# Nanobody mutants against a bacterial FeoA family protein

Target, a bacterial FeoA family protein: MPLIFAEKGKSCFITDIQGRDKTKTFLSSLGFIPGNEVMVVSEVSGNLIVMVQGSRLAVDRNLATRIHVA

Starting nanobody (VHH), numbered sequentially along the chain: QVQLVESGGGLVQAGGSLRLSCTASGRTVDDLVMAWFRQAPGKERDRVSAIGPGVGIMWYHDSVKGRFTISRDNAKNTVYLQMNSLKPEDTAVYYCAAATDPSPFNGDNYDYWGQGTQVTVSS

Here is the predicted structure of the unmutated complex.
């Protein structure tokens, strides 16, 4: 399912990331890789605050629809 | 070869809002890691927020989370810092910074810097 529908406070596993190769390379460097955990912590001004590899990052809604989790 | 010009600073009362702008020339902001830093008198320069190249990934320092928002307008080649619920401790010179290598997204080693814009928050 898209990350934007994930339950807050529960860890999910990334299954797929839609997009161009250069975007995927940057996202991989931050830990957005299929098989890695991600958790939605909160939402601020339409951005999801997520934890990935110990980092707290904001993900905009467009990107949150392109990251898929299980 | 990238030039950055900040604007939008000023004097504001606590609880108020300001929006800072950083207009780039020489390269598109969509290809750069863009960040805002601030330096208060007698303190070291600290990173406030950053936005990734061509993708909606942002970072915020814990002291500004929920109050500040970084954004990008590619049509104007401009990055913004919307600052809400300002506190006296937000008083600083704010600097726009850019990096061509995405590695600095989580760090402080940026290639290009603006001149800075003063933000003063009164009690």

All structures and outcomes here are computed predictions, and none has been measured in an experiment.

## 1. D30N and N106L

The replacements D30N and N106L are predicted to be advantageous. In the binder's CDR3, Asn106 only grazes target Leu30, whereas Leu106 packs against it. Pairing these nonpolar side chains is the likelier source of the gain, since CDR1 position 30 has no lasting target contact before or after, but neither replacement is tested alone. Both enter the parent sequence, the best design so far.

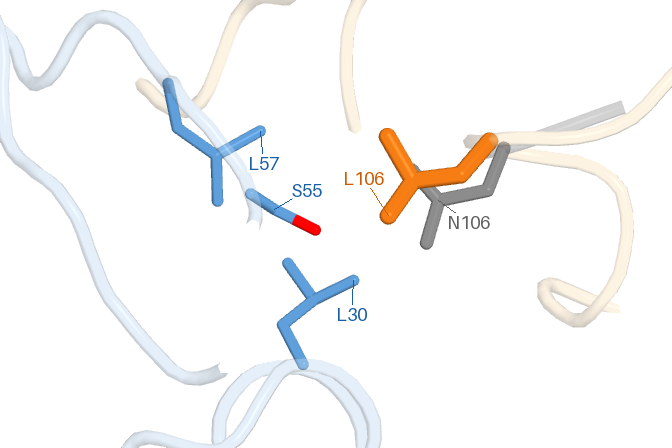
N106L beside target Leu30, Ser55 and Leu57, with the old side chain gray, the new one orange and target residues blue. The close-ups each come from a single predicted structure, whose polar contacts are dashed; the description keeps to bonds found in a majority of the models.

## 2. G56N and I57L

Predicted affinity increases with G56N and I57L in CDR2. Binder Asn56 keeps glycine's backbone hydrogen bond to target Asp60, and adds packing and a further hydrogen bond there. Binder Leu57, like isoleucine, lies against target Phe26, Phe32 and Leu57, but trades Leu30 for Leu63. Either the added polar contact or the reshaped hydrophobic fit could be responsible, and both replacements are carried forward.

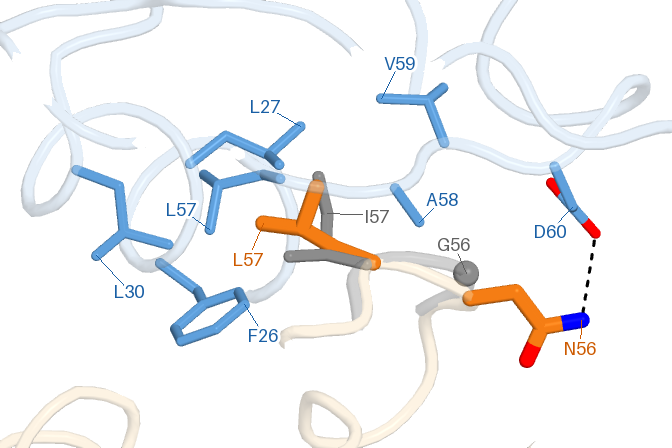
I57L and G56N with target Phe26, Leu30, Leu57 and Asp60.

## 3. L57F and P102R

Together, L57F and P102R are predicted to be severely damaging. In the parent sequence, binder Leu57 sits among hydrophobic target residues, and Pro102 in CDR3 rests on target Phe26. The mutant cannot be placed reliably on the target, so its contacts are unknown. A bulky ring may crowd the site, or a charge may suit it poorly.

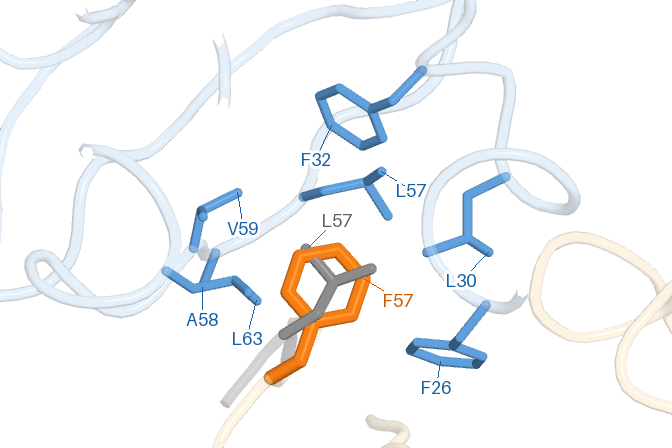
L57F among target Phe26, Leu30, Phe32, Leu57 and Leu63.

## 4. V33A, A99L and P104G

With V33A, A99L and P104G, predicted affinity increases. None of these positions, 33 in CDR1 or 99 and 104 in CDR3, holds a steady target contact before or after. Elsewhere, binder Leu57 gains target Leu30 and Val59, while binder Val55 loses target Leu63. An indirect effect on loop shape is possible, though the contacts do not establish the cause. All three replacements join the parent sequence.

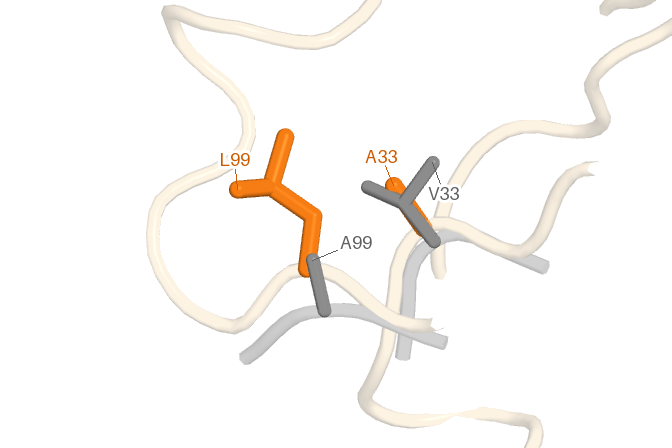
V33A and A99L, with no target residue near enough to be drawn.

## 5. N56S and L57V

Predicted affinity decreases sharply with N56S and L57V. Binder Ser56 retains only the backbone hydrogen bond to target Asp60. Binder Val57 still meets target Phe26 and Leu57 but no longer reaches Leu30, Phe32, Val59 or Leu63. The smaller side chains probably leave the site underfilled, despite new packing by binder Val55 and Leu106. Neither replacement is kept.

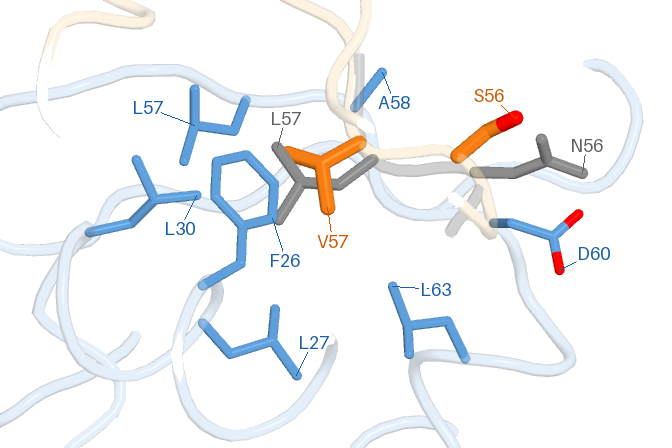
L57V and N56S with target Phe26, Leu30, Leu57, Asp60 and Leu63.

## 6. S103Y and F105I

The CDR3 pair S103Y and F105I is predicted to be strongly damaging. Binder Tyr103 packs against target Ser29, which serine hardly reached. Binder Phe105, however, spanned target Phe26 and Leu30, and Ile105 keeps only Phe26. Losing the broad aromatic face may cost more than tyrosine adds, although the two effects are not separated.

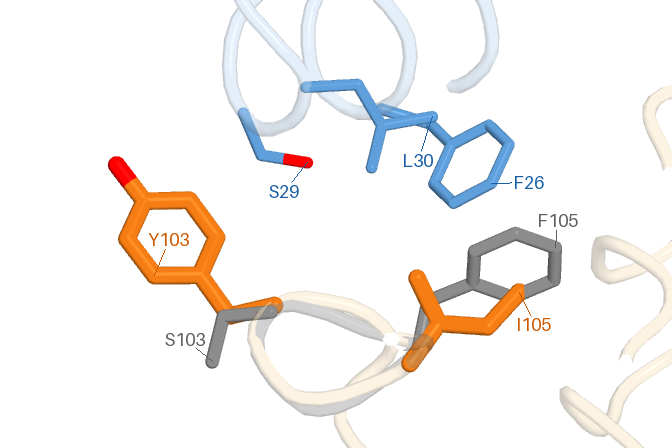
F105I and S103Y beside target Phe26, Ser29 and Leu30.

## 7. G54Y and N56H

G54Y and N56H are predicted to be tolerated, leaving modelled affinity about the same. Binder Tyr54 reaches target Lys22 and Phe26, where glycine had no stable contact, and His56 reproduces asparagine's hydrogen bonding and packing with target Asp60. Binder Val55 exchanges target Thr23 for Leu63, binder Leu106 gains target Leu57, and binder Lys65 stops packing against target Arg56. With no net benefit, the parent sequence stays.

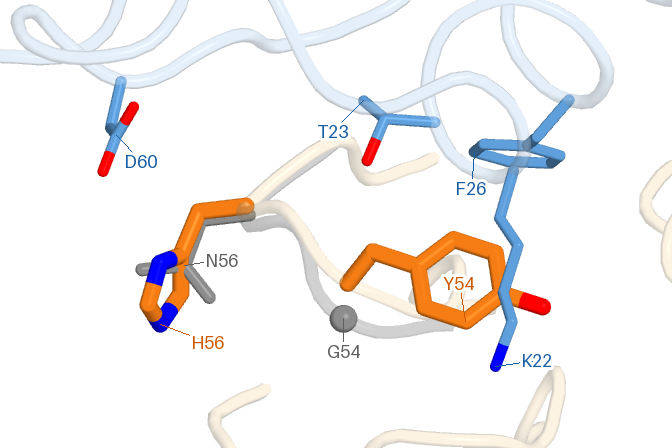
N56H and G54Y with target Lys22, Thr23, Phe26 and Asp60.

## 8. P53G and N56R

Combining P53G with N56R greatly decreases predicted affinity. Binder Pro53 lay against target Phe26, and glycine gives up that contact while probably loosening CDR2. Binder Arg56 keeps the backbone bond and packing with target Asp60, forming a salt bridge in place of asparagine's extra hydrogen bond. Complementary charge is not enough to rescue this mutant.

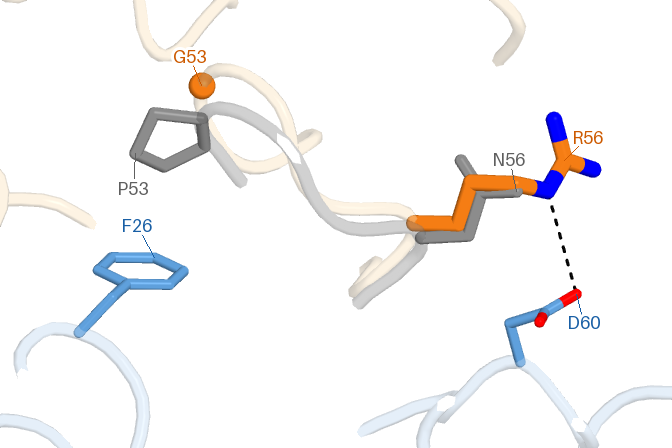
N56R and P53G beside target Phe26 and Asp60.

## 9. G52E, V55R and S103N

The mutant carrying G52E, V55R and S103N shows a large decrease in predicted affinity. Beforehand, binder Val55 packs against target Thr23 and Phe26, while binder Gly52 and Ser103 brush target Phe26 and Ser29, respectively. No dependable arrangement emerges for the mutant. Long charged side chains may fit badly around the target's Phe26 ring, but there are no contacts to confirm this.

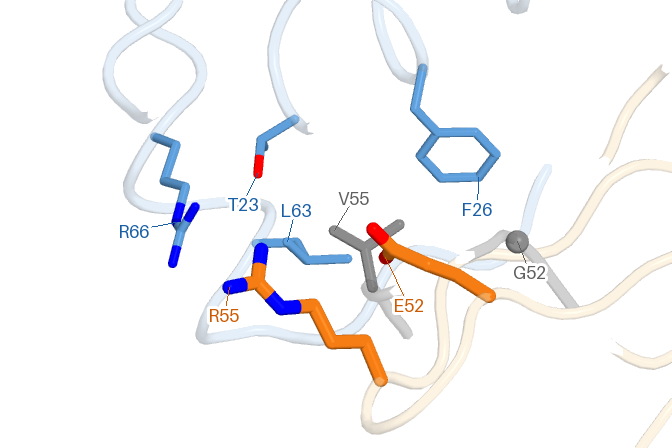
V55R and G52E with target Thr23, Phe26, Leu63 and Arg66.

## 10. G52F and L57R

G52F with L57R is predicted to be highly damaging. The mutant's position on the target is uncertain, so any explanation rests on the parent sequence. Arginine would bring charge into the hydrophobic patch occupied by binder Leu57, and phenylalanine may lack room where binder Gly52 skims target Phe26.

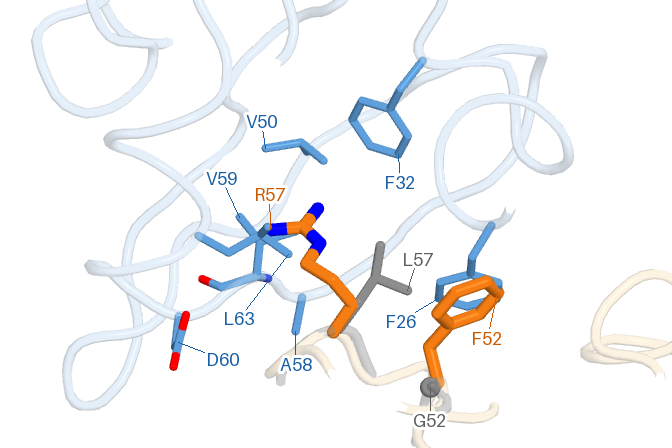
L57R and G52F laid onto the parent sequence's pose, with target Phe26, Phe32, Val59 and Leu63.

## 11. D31E and L57M

Predicted affinity decreases with D31E and L57M. In CDR1, Glu31 loses aspartate's marginal contact with target Lys22. Binder Met57 keeps all of leucine's partners and adds target Leu27, so the contacts do not readily explain the decline. Methionine's flexibility might make it costlier to hold in place.

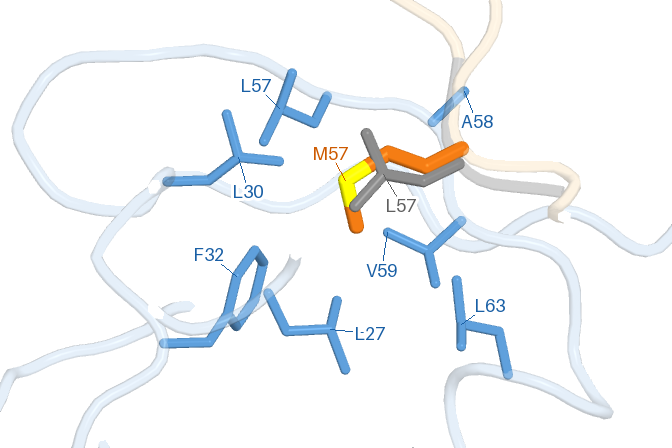
L57M among target Leu27, Leu30, Phe32, Leu57, Val59 and Leu63.

## 12. L57I, S103R and F105W

Introducing L57I, S103R and F105W is predicted to be severely damaging. Binder Ile57 gains target Leu27 but loses Phe32 and Val59, and binder Arg103 loses serine's faint contact with target Ser29. Binder Trp105 adds target Leu57 to phenylalanine's partners. Meanwhile, binder Asn56 loses its extra hydrogen bond to target Asp60, and binder Leu106 leaves target Leu30, suggesting that the new shapes disturb their neighbours.

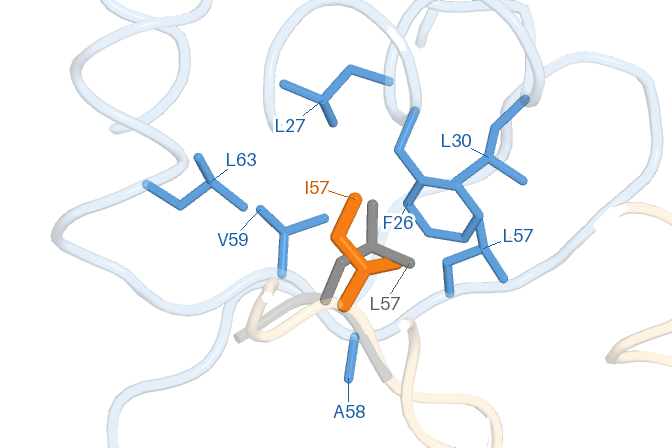
L57I with target Phe26, Leu27, Leu30, Leu57, Val59 and Leu63.

## 13. P102F and F105L

A steep decrease in predicted affinity follows P102F and F105L. Binder position 102 still meets target Phe26, position 105 still meets target Phe26 and Leu30, and binder Val55 gains target Leu63. The contacts therefore leave the loss unexplained. Proline's rigidity or the flat ring at 105 may matter to how CDR3 sits.

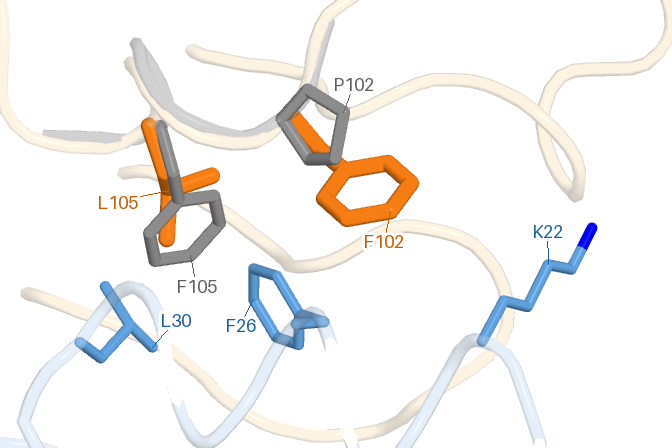
F105L and P102F beside target Lys22, Phe26 and Leu30.

## 14. N56D and L106M

N56D and L106M are predicted to be strongly damaging. Binder Asp56 keeps the backbone bond and packing with target Asp60, but loses the additional hydrogen bond and brings negative charges close together. Binder Met106 contacts target Leu30 as leucine did. Repulsion is the more plausible cause, although methionine may contribute.

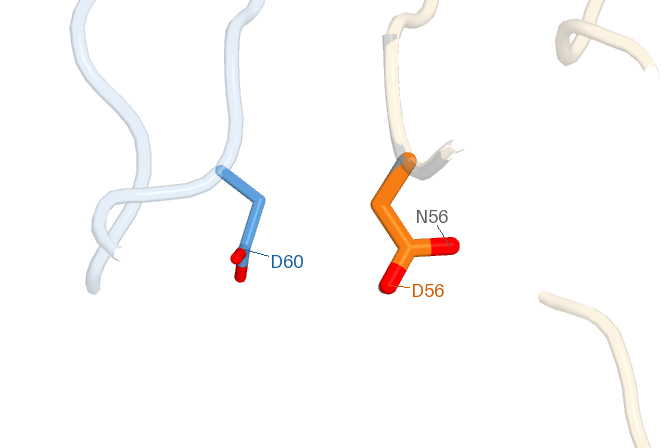
N56D next to target Asp60.

## 15. P53L and P102K

Predicted affinity decreases greatly with P53L and P102K. Both binder prolines rested on target Phe26, and their successors keep that contact, with Leu53 adding target Lys22 and Lys102 adding target Thr25 and Ser29. Binder Leu106 gains target Leu57, but the binder's own Leu57 loses target Phe26 and Val59. The prolines may help hold the loops in a shape that seats this central leucine.

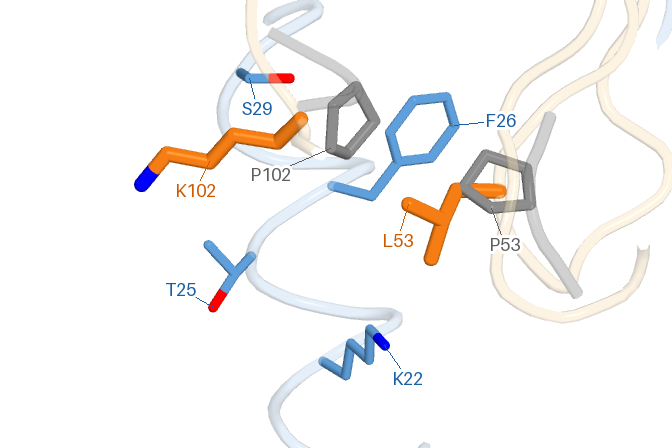
P102K and P53L with target Lys22, Thr25, Phe26 and Ser29.

## 16. G52R and P53S

The CDR2 replacements G52R and P53S are predicted to be very damaging. In the parent sequence, Gly52 lightly touches target Phe26 and Pro53 packs against it, whereas the mutant yields no trustworthy complex. Crowding by arginine, loss of the proline ring, or both could account for this.

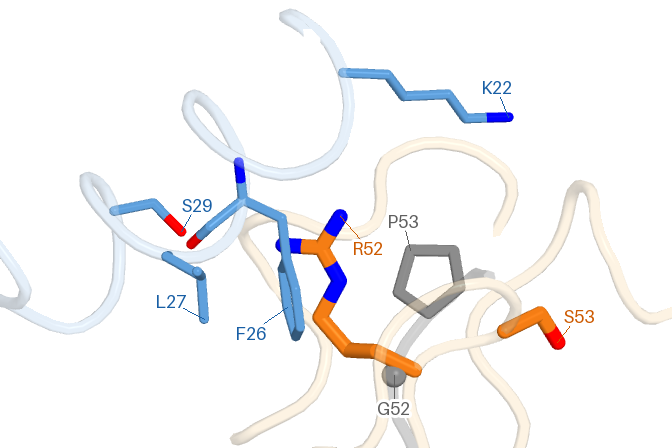
G52R and P53S laid onto the parent sequence's pose, with target Lys22, Phe26, Leu27 and Ser29.

## The best design and what the predictions favor

Mutant 4 is the best overall, carrying D30N, V33A, G56N, I57L, A99L, P104G and N106L. Its predicted affinity is far above that of the starting nanobody, and its interface is modelled with confidence.

Final sequence: QVQLVESGGGLVQAGGSLRLSCTASGRTVNDLAMAWFRQAPGKERDRVSAIGPGVNLMWYHDSVKGRFTISRDNAKNTVYLQMNSLKPEDTAVYYCAALTDPSGFLGDNYDYWGQGTQVTVSS

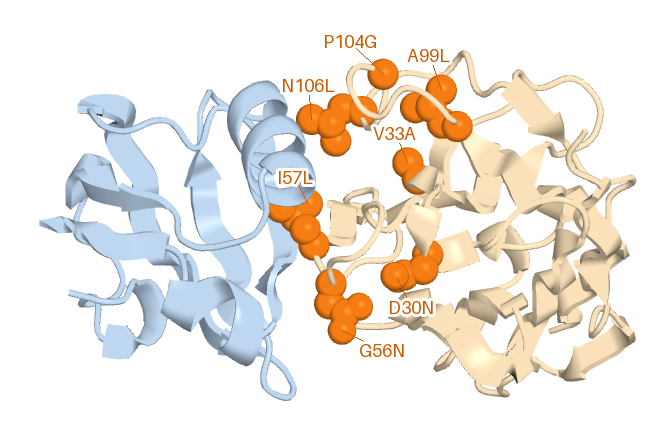
The whole final complex, with the target pale blue, the binder pale orange and side chains that differ from the start as orange spheres.

The predictions favor a close nonpolar fit around target Phe26 and Leu30. At binder position 57 they prefer leucine, which also reaches target Phe32, Leu57, Val59 and Leu63. Binder Pro53, Val55, Pro102 and Phe105 surround target Phe26, while binder Phe105 and Leu106 cover target Leu30.

Beside this patch, binder Asn56 and Met58 form backbone hydrogen bonds with target Asp60 and Ala58, respectively. Position 56 appears to suit a neutral side chain that can also hydrogen bond to Asp60: asparagine, or possibly histidine. Binder Trp59 packs against target Leu57, and framework Asp62 forms a salt bridge with target Arg56, though neither is varied.

The predictions disfavor mutants with charge at binder position 56, a shorter, aromatic or charged residue at 57, bulk at 52, or replacement of Pro53, Pro102 or Phe105. These preferences are inferred from combined replacements, and added contacts alone do not reliably increase predicted affinity.